# Sequence changes in a minibinder designed against FliJ

The target is the flagellar export protein FliJ from Sphingomonadales.

Target sequence: MTNLAERRSRIVRVRQMEHRVARAKLATAEAALANLDRISGRLSGLRASLKPDAERTTGLALKSMAEMALRLDTAQNDLAAPIRGAEHDRVRSIAERLAAKTREEGAEKLREQAMRSESYEQTRRADANRPFRKRPSPLGGVK

Starting minibinder: MTIDELLDELEKILIDLIKFATSLNKDKKEAKKYKKRVKKLLKLVQKAKKALKKDDDDDDDVFLILVNFFRYGFKDLVDFAVKAAKKKAEDAA

Structure prediction before any mutation:
Amino acid sequence: MTNLAERRSRIVRVRQMEHRVARAKLATAEAALANLDRISGRLSGLRASLKPDAERTTGLALKSMAEMALRLDTAQNDLAAPIRGAEHDRVRSIAERLAAKTREEGAEKLREQAMRSESYEQTRRADANRPFRKRPSPLGGVK
Amino acid sequence: MTIDELLDELEKILIDLIKFATSLNKDKKEAKKYKKRVKKLLKLVQKAKKALKKDDDDDDDVFLILVNFFRYGFKDLVDFAVKAAKKKAEDAA
């Protein structure tokens, strides 16, 4: 059947697929951001816990801690821009998913409208074909 | 924080770096190279753990391994992660 309701149902299925793709893209963006945040948090926690042991700090231990602190500070600084980029990617992916959902909802409403219109026409035809059908003539319109 | 705890935290960071490389798995060849470099650094951490377990009270071998870890290997891993994140952001734009 190639009526309007069937064509709009095919559009709904396309919009549903687009929404699923946008949801998958958002999940990927959230995972990437969560991963960068977790790495940054571990670097920050490790950096904050660097201090000389109460037992004693040797020259090599002090040099090692200085090198670790330098590299941890550098890594945290270097990750700041990628984290901001991942945040922006997540925000954009949220907007894309919302837009895809809105298009899906719009297509569903148009499909439902077509189904109501088709059902109304079928009822009106059935009423017009009844043997003793006179009144309510079309727009003479009673309820 | 004890040296044992420090080494455990470095392992967690390295595992998270592997997970990050996997999340960027559009280029399987580059992800494999990155994972190989991370695994080399995991071996250094394990070597440091073994040195820590030796029954000498001198932790100098452990600290020498850590200096090499941070000075020569860790920076390369972070630079790769930053480069990969910048590439993903450019592709998304």
């Amino acid at each position: 059947m190639t009526n309007l309701a069937e064509r709009r149902s095919r559009i709904v299925r396309v919009r549903q697929m687009e929404h699923r793709v946008a949801r998958a893209k958002l999940a990927t963006a959230e995972a990437a951001l969560a991963n960068l945040d977790r790495i940054s948090g571990r670097l920050s926690g490790l950096r904050a816990s660097l201090k000389p042991d109460a037992e004693r700090t040797t020259g090599l231990a002090l040099k090692s801690m200085a090198e670790m602190a330098l590299r941890l500070d550098t890594a945290q600084n270097d990750l700041a821009a990628p984290i901001r980029g991942a945040e922006h990617d997540r925000v954009r992916s949220i907007a894309e998913r919302l837009a895809a959902k809105t298009r899906e909802e719009g297509a569903e409403k148009l499909r439902e409208q077509a189904m109501r219109s088709e059902s109304y026409e079928q009822t009106r035809r059935a009423d017009a074909n009844r043997p003793f059908r006179k009144r309510p003539s079309p727009l003479g319109g009673v309820k | 924080m004890t040296i044992d705890e420090l080494l455990d935290e470095l392992e967690k960071i390295l595992i998270d770096l592997i997970k990050f490389a996997t999340s960027l798995n559009k280029d399987k060849k580059e992800a494999k190279k990155y994972k190989k470099r991370v695994k080399k650094l995991l071996k250094l951490v394990q070597k440091a753990k073994k040195a820590l377990k030796k029954d000498d009270d001198d932790d100098d071998d452990v600290f020498l391994i850590l200096v090499n870890f941070f000075r020569y290997g860790f920076k390369d891993l972070v630079d790769f992660a930053v480069k990969a994140a910048k590439k993903k952001a450019e592709d998304a734009a």

All structures and outcomes are computed rather than measured, with each mutation's effect inferred from a prediction of the complex.

## L17I/R71V

With L17I/R71V, the modelled interface deteriorates sharply relative to the starting design, which remains the parent. In the parent, binder L17 only grazes target I39, while binder R71 forms a salt bridge with target E67. The variant cannot be placed reliably on the target, so its contacts are unknown. Valine cannot form that salt bridge, and both new residues are β-branched and less suited to a helix, but neither mutation is tested alone.

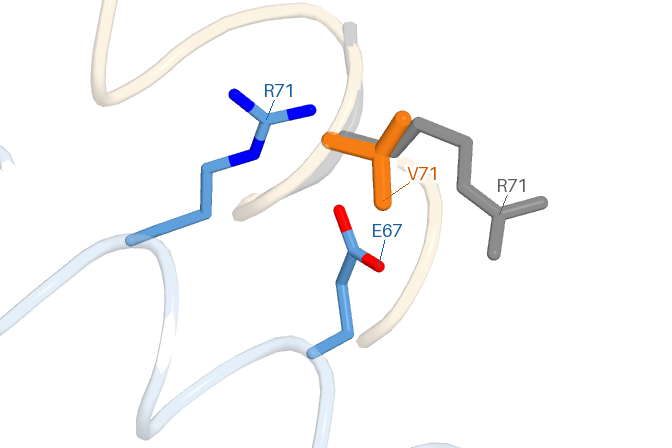
R71V near target E67 and R71, with the variant overlaid on the parent's pose; in close-ups the old side chain is gray, the new one orange and target residues blue. In every panel, a dashed line is a polar contact in that particular model; the text counts only contacts that most of the models share.

## K12E

K12E causes the modelled interface to deteriorate and is not kept. Binder K12 lies against target R42, placing like charges together, so glutamate might seem a natural partner. Yet the variant has no reliable placement. Binder E9 and D16 already pair with R42, and another acid between them may crowd the helix face with negative charge.

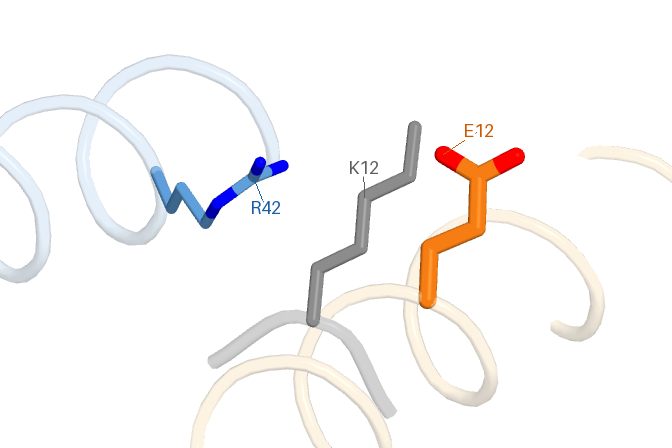
K12E beside target R42.

## F74L

The modelled interface improves with F74L, and this variant becomes the parent. Binder F74 rests against target L43, whereas the leucine meets target R71, L72 and A75 as the binder repositions. Binder A85 also reaches target A32. Binder D16 loses its packing against target R42, and the unfavorable approach of binder D79 to target D78 disappears. A smaller, still hydrophobic side chain probably lets the helices settle together more closely.

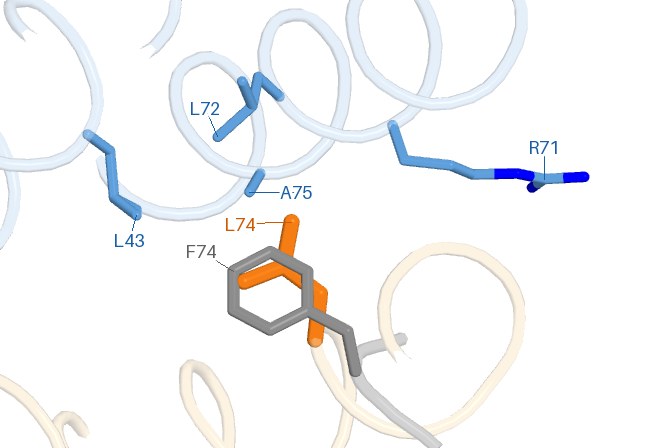
F74L with target L43, R71, L72 and A75.

## V78L

On the F74L parent, V78L makes the modelled interface deteriorate and is discarded. Both valine and leucine touch target A75 and L79, so the extra carbon finds no new partner. Binder L74 loses target R71 and L72, and binder E9 loses its salt bridge to target R42, although binder K12, D16 and F70 gain contacts. The longer side chain may disturb the seating of the neighboring L74.

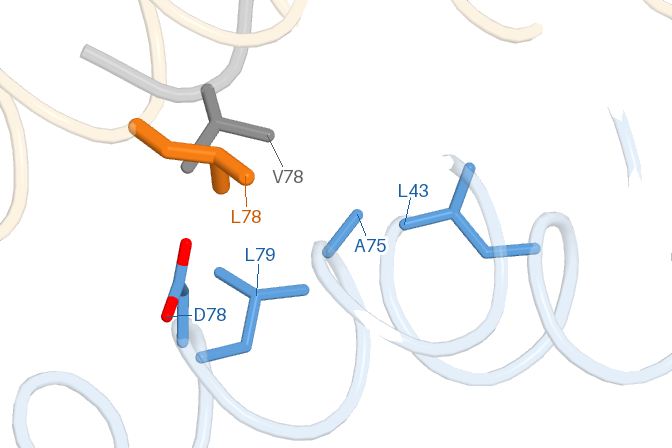
V78L with target L43, A75, D78 and L79.

## L74I

Under L74I the modelled interface deteriorates markedly, and the parent keeps L74. The isoleucine retains target A75 but no longer reaches target R71 or L72. Since the two residues are isomers, shape is the likely cause: branching next to the backbone puts the bulk in a different place.

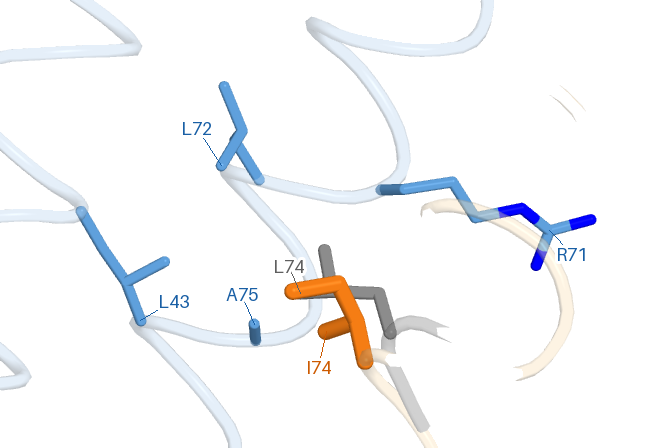
L74I with target L43, R71, L72 and A75.

## L6K/A85L

The L6K/A85L variant shows a deterioration of the modelled interface and is set aside. Binder L6 contacts target L46 and M68, while the lysine retains only L46. Binder A85 sits against target A32 and L36, while the leucine merely brushes target L36, P82 and A86. The binder moves, with its D60 and F63 leaving target L60. Either a charge on a nonpolar patch or extra bulk in a tight space could be responsible.

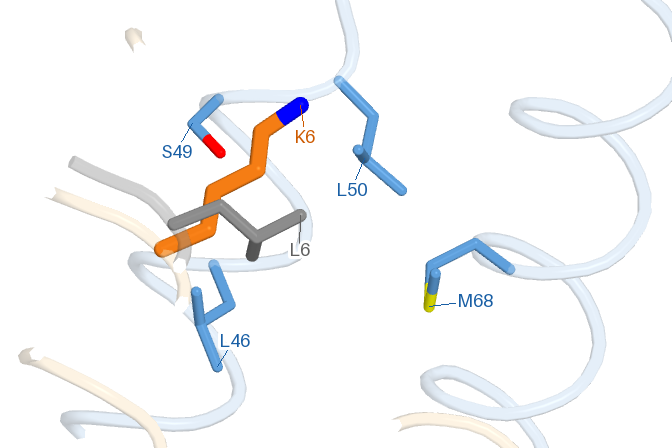
L6K with target L46, S49, L50 and M68.

## R71K/V82R

R71K/V82R improves the modelled interface, and both mutations are carried forward. In the parent, binder R71 pairs with target E67 but also lies near the like charge of target R71. The lysine gives up that salt bridge and rests along target R71 without the close approach of charges. At binder position 82, the valine's contact with target P82 gives way to an arginine salt bridge with target D78.

The binder also settles differently, bringing its D16 onto target I39 and drawing its L6 away from target M68. A new ion pair and reduced repulsion at position 71 are both plausible contributors, and this variant cannot separate them.

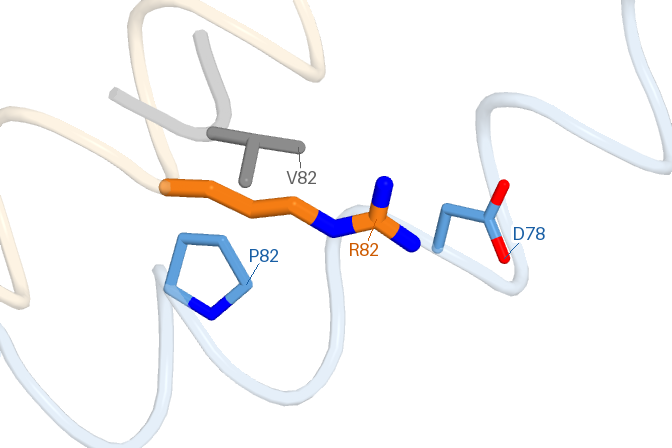
V82R with target D78 and P82, with the previous binder overlaid on the new pose.

## K12Q/I13L

A large deterioration of the modelled interface follows K12Q/I13L, so the parent is unchanged. Glutamine at binder position 12 stays against target R42 without the lysine's repulsion. Leucine at position 13 keeps the isoleucine's contact with R42 and adds target I39. These changes look favorable locally, but binder D16 loses target I39 and binder F70 loses target L46. The cost may lie in this altered packing, and it cannot be assigned to either mutation.

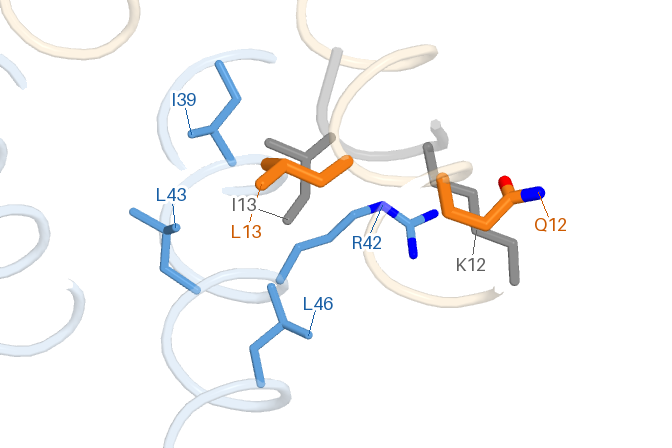
K12Q/I13L with target I39, R42, L43 and L46.

## M1Y/K88Y

The modelled interface deteriorates substantially with M1Y/K88Y, and neither mutation is retained. Tyrosine at binder position 1 preserves the methionine's contacts with target L46 and S49, but loses target T58 and the backbone hydrogen bond to it. Tyrosine at position 88 still touches target D89 and gains a hydrogen bond to target R92 involving the backbone, but lacks the lysine's salt bridge to D89. Binder R82 also parts from target D78. The lost polar pairings may outweigh the gains.

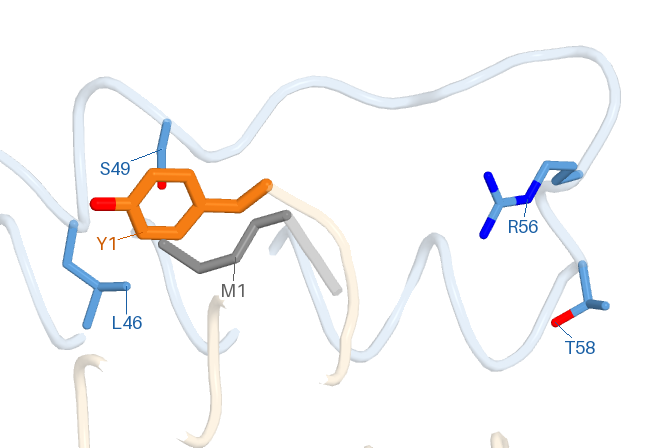
M1Y with target L46, S49, R56 and T58.

## I13M

I13M produces a pronounced deterioration of the modelled interface and is dropped. Methionine contacts target R42 just as isoleucine does, but binder D16 loses target I39 and binder F20 loses target A32. The D16 contact also disappears in K12Q/I13L, suggesting that the compact, branched isoleucine helps hold the first helix in position.

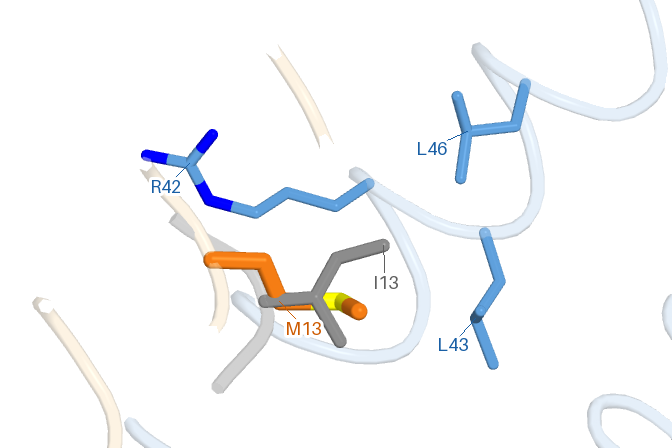
I13M with target R42, L43 and L46.

## F20Y

With F20Y the modelled interface improves, and the tyrosine joins F74L and R71K/V82R in the parent. Both rings lie against target A32, N35, L36 and I39, so the contacts do not explain the gain. Tyrosine preserves the aromatic surface, and its hydroxyl may suit a partly exposed site, although no new hydrogen bond is evident.

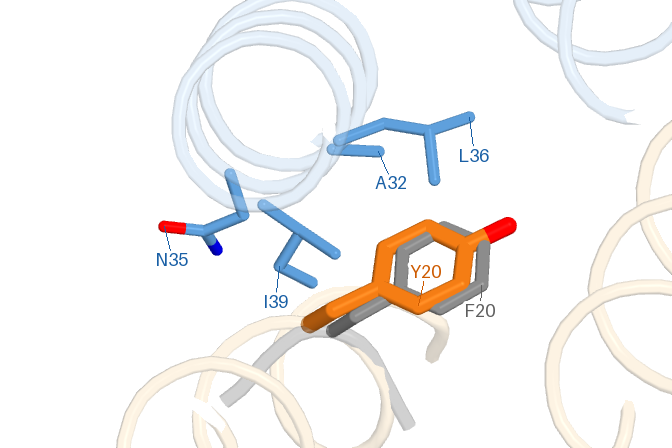
F20Y with target A32, N35, L36 and I39.

## S23A/V78L

For S23A/V78L, the modelled interface deteriorates steeply and the parent stands. In the parent, binder S23 touches target A31, and binder V78 sits among target A75, D78 and L79. No dependable arrangement emerges for the variant. V78L was unfavorable on an earlier parent, but this pair alone does not reveal each mutation's share.

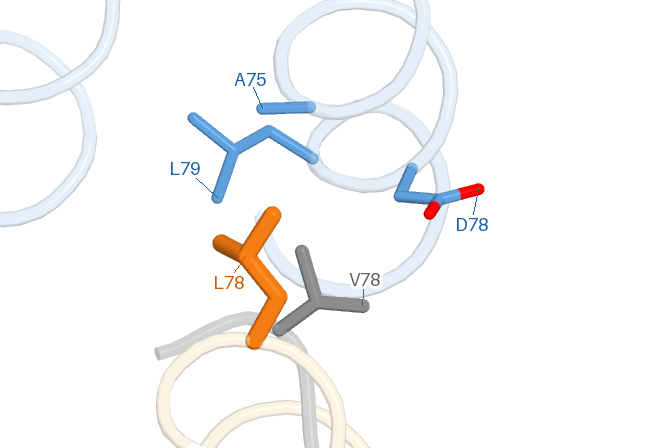
V78L with target A75, D78 and L79.

## K19G/V78L

K19G/V78L also makes the modelled interface deteriorate greatly, and it is not adopted. Binder K19 makes a hydrogen bond to target N35 involving the backbone, whereas glycine hardly reaches that residue. Binder L78 has the same partners as the valine. Elsewhere, binder Y20 loses target I39, and binder F70 trades target L46 for target R71. Glycine may loosen the first helix, but the accompanying V78L prevents a firm attribution.

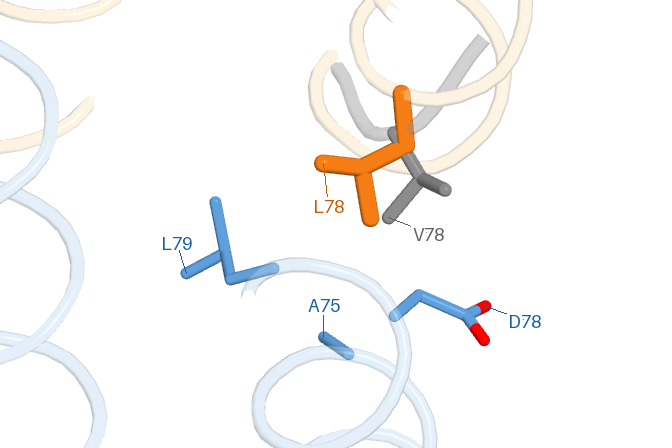
V78L with target A75, D78 and L79.

## S23A

S23A alone makes the modelled interface deteriorate severely, so serine stays. The variant again lacks a reliable placement, showing that V78L is not needed for this effect. The serine's contact with target A31 does not explain so large a change. Its hydroxyl might help organize the end of the binder's first helix.

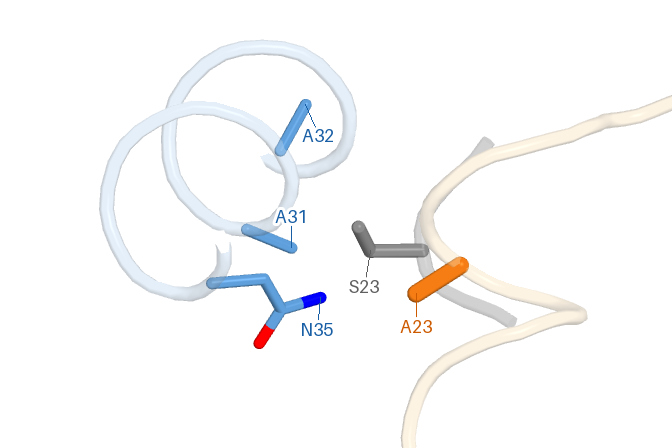
S23A with target A31, A32 and N35.

## V78L

On the current parent, V78L alone brings a large deterioration of the modelled interface, and valine is retained. The leucine keeps target A75 and L79 but loses target D78. Binder L74 separates from target L43 and R71, and binder Y20 from target I39. L74 is disturbed on both parents where V78L is tested alone, supporting the inference that position 78 has little spare room. This mutation could also account for the K19G/V78L result, leaving the effect of K19G unresolved.

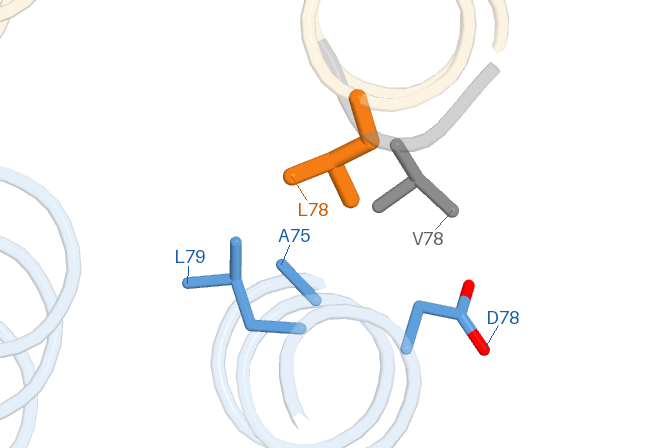
V78L with target A75, D78 and L79.

## D57E

D57E leaves the modelled interface essentially unchanged, and the parent keeps D57. Neither acid makes a persistent contact with the target from this binder loop. Lengthening the side chain while preserving its charge would be expected to matter little here.

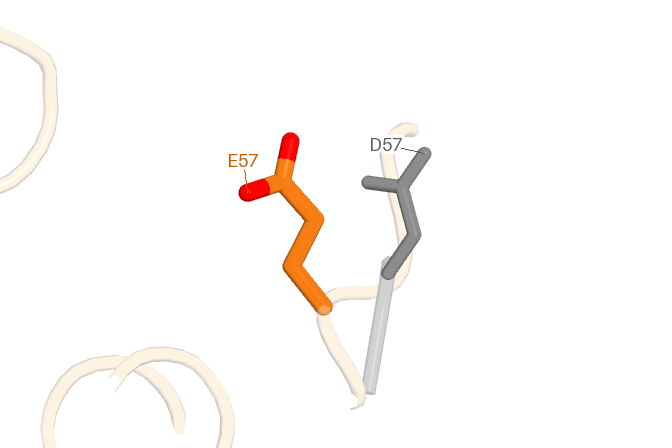
D57E, with no target residue near enough to be drawn.

## N68A

The modelled interface deteriorates with N68A, which is not carried forward. Neither residue at binder position 68 engages the target consistently. Nearby, binder K71 loses target R71 while binder F70 gains it, and binder L6 and L66 reach target M68. An indirect adjustment of the third helix is possible, but the contacts offer no clear cause.

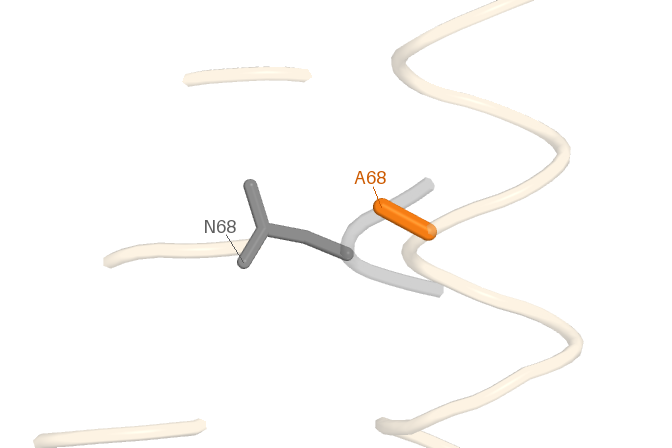
N68A, with no target residue close enough to be shown.

## Final design and target preferences

The best design carries F20Y/R71K/F74L/V82R. Its modelled interface is greatly improved over the start and is predicted with confidence.

Final minibinder: MTIDELLDELEKILIDLIKYATSLNKDKKEAKKYKKRVKKLLKLVQKAKKALKKDDDDDDDVFLILVNFFKYGLKDLVDFARKAAKKKAEDAA

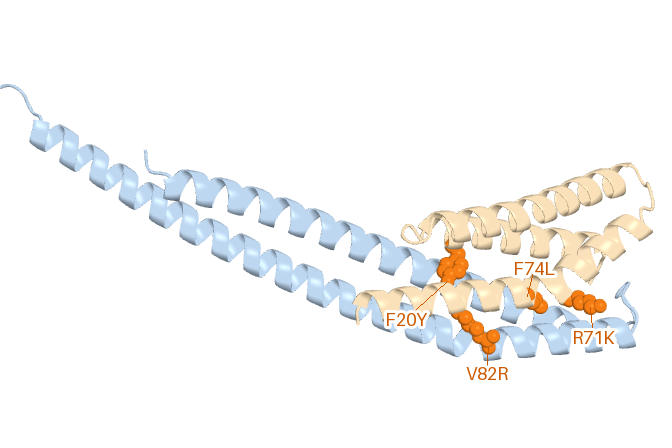
The whole final complex, with the target pale blue, the binder pale orange and side chains that differ from the start as orange spheres.

The predictions favor a binder whose first and third helices present closely fitted hydrophobic side chains to FliJ. On the third helix, leucine at 74 suits target L43, R71, L72 and A75 better than phenylalanine or isoleucine does. Beside it, a compact valine at 78 meets target A75 and L79, and F70 covers target L46, M68 and L72. On the first helix, the preferred residues are isoleucine at 13 against target R42 and L43, tyrosine at 20 across target A32, N35, L36 and I39, and serine at 23 beside target A31.

Charged residues border this core. Binder D16 pairs with target R38 and R42, and binder R82 with target D78, although R82 is supported only in combination with K71. The predictions disfavor leucine at 78, methionine at 13, alanine at 23 or 68, and glutamate at 12, despite the nearby target arginine. Overall, they favor precise side-chain shape over added bulk, and a substitution that keeps its own contacts can still cost those of its neighbors.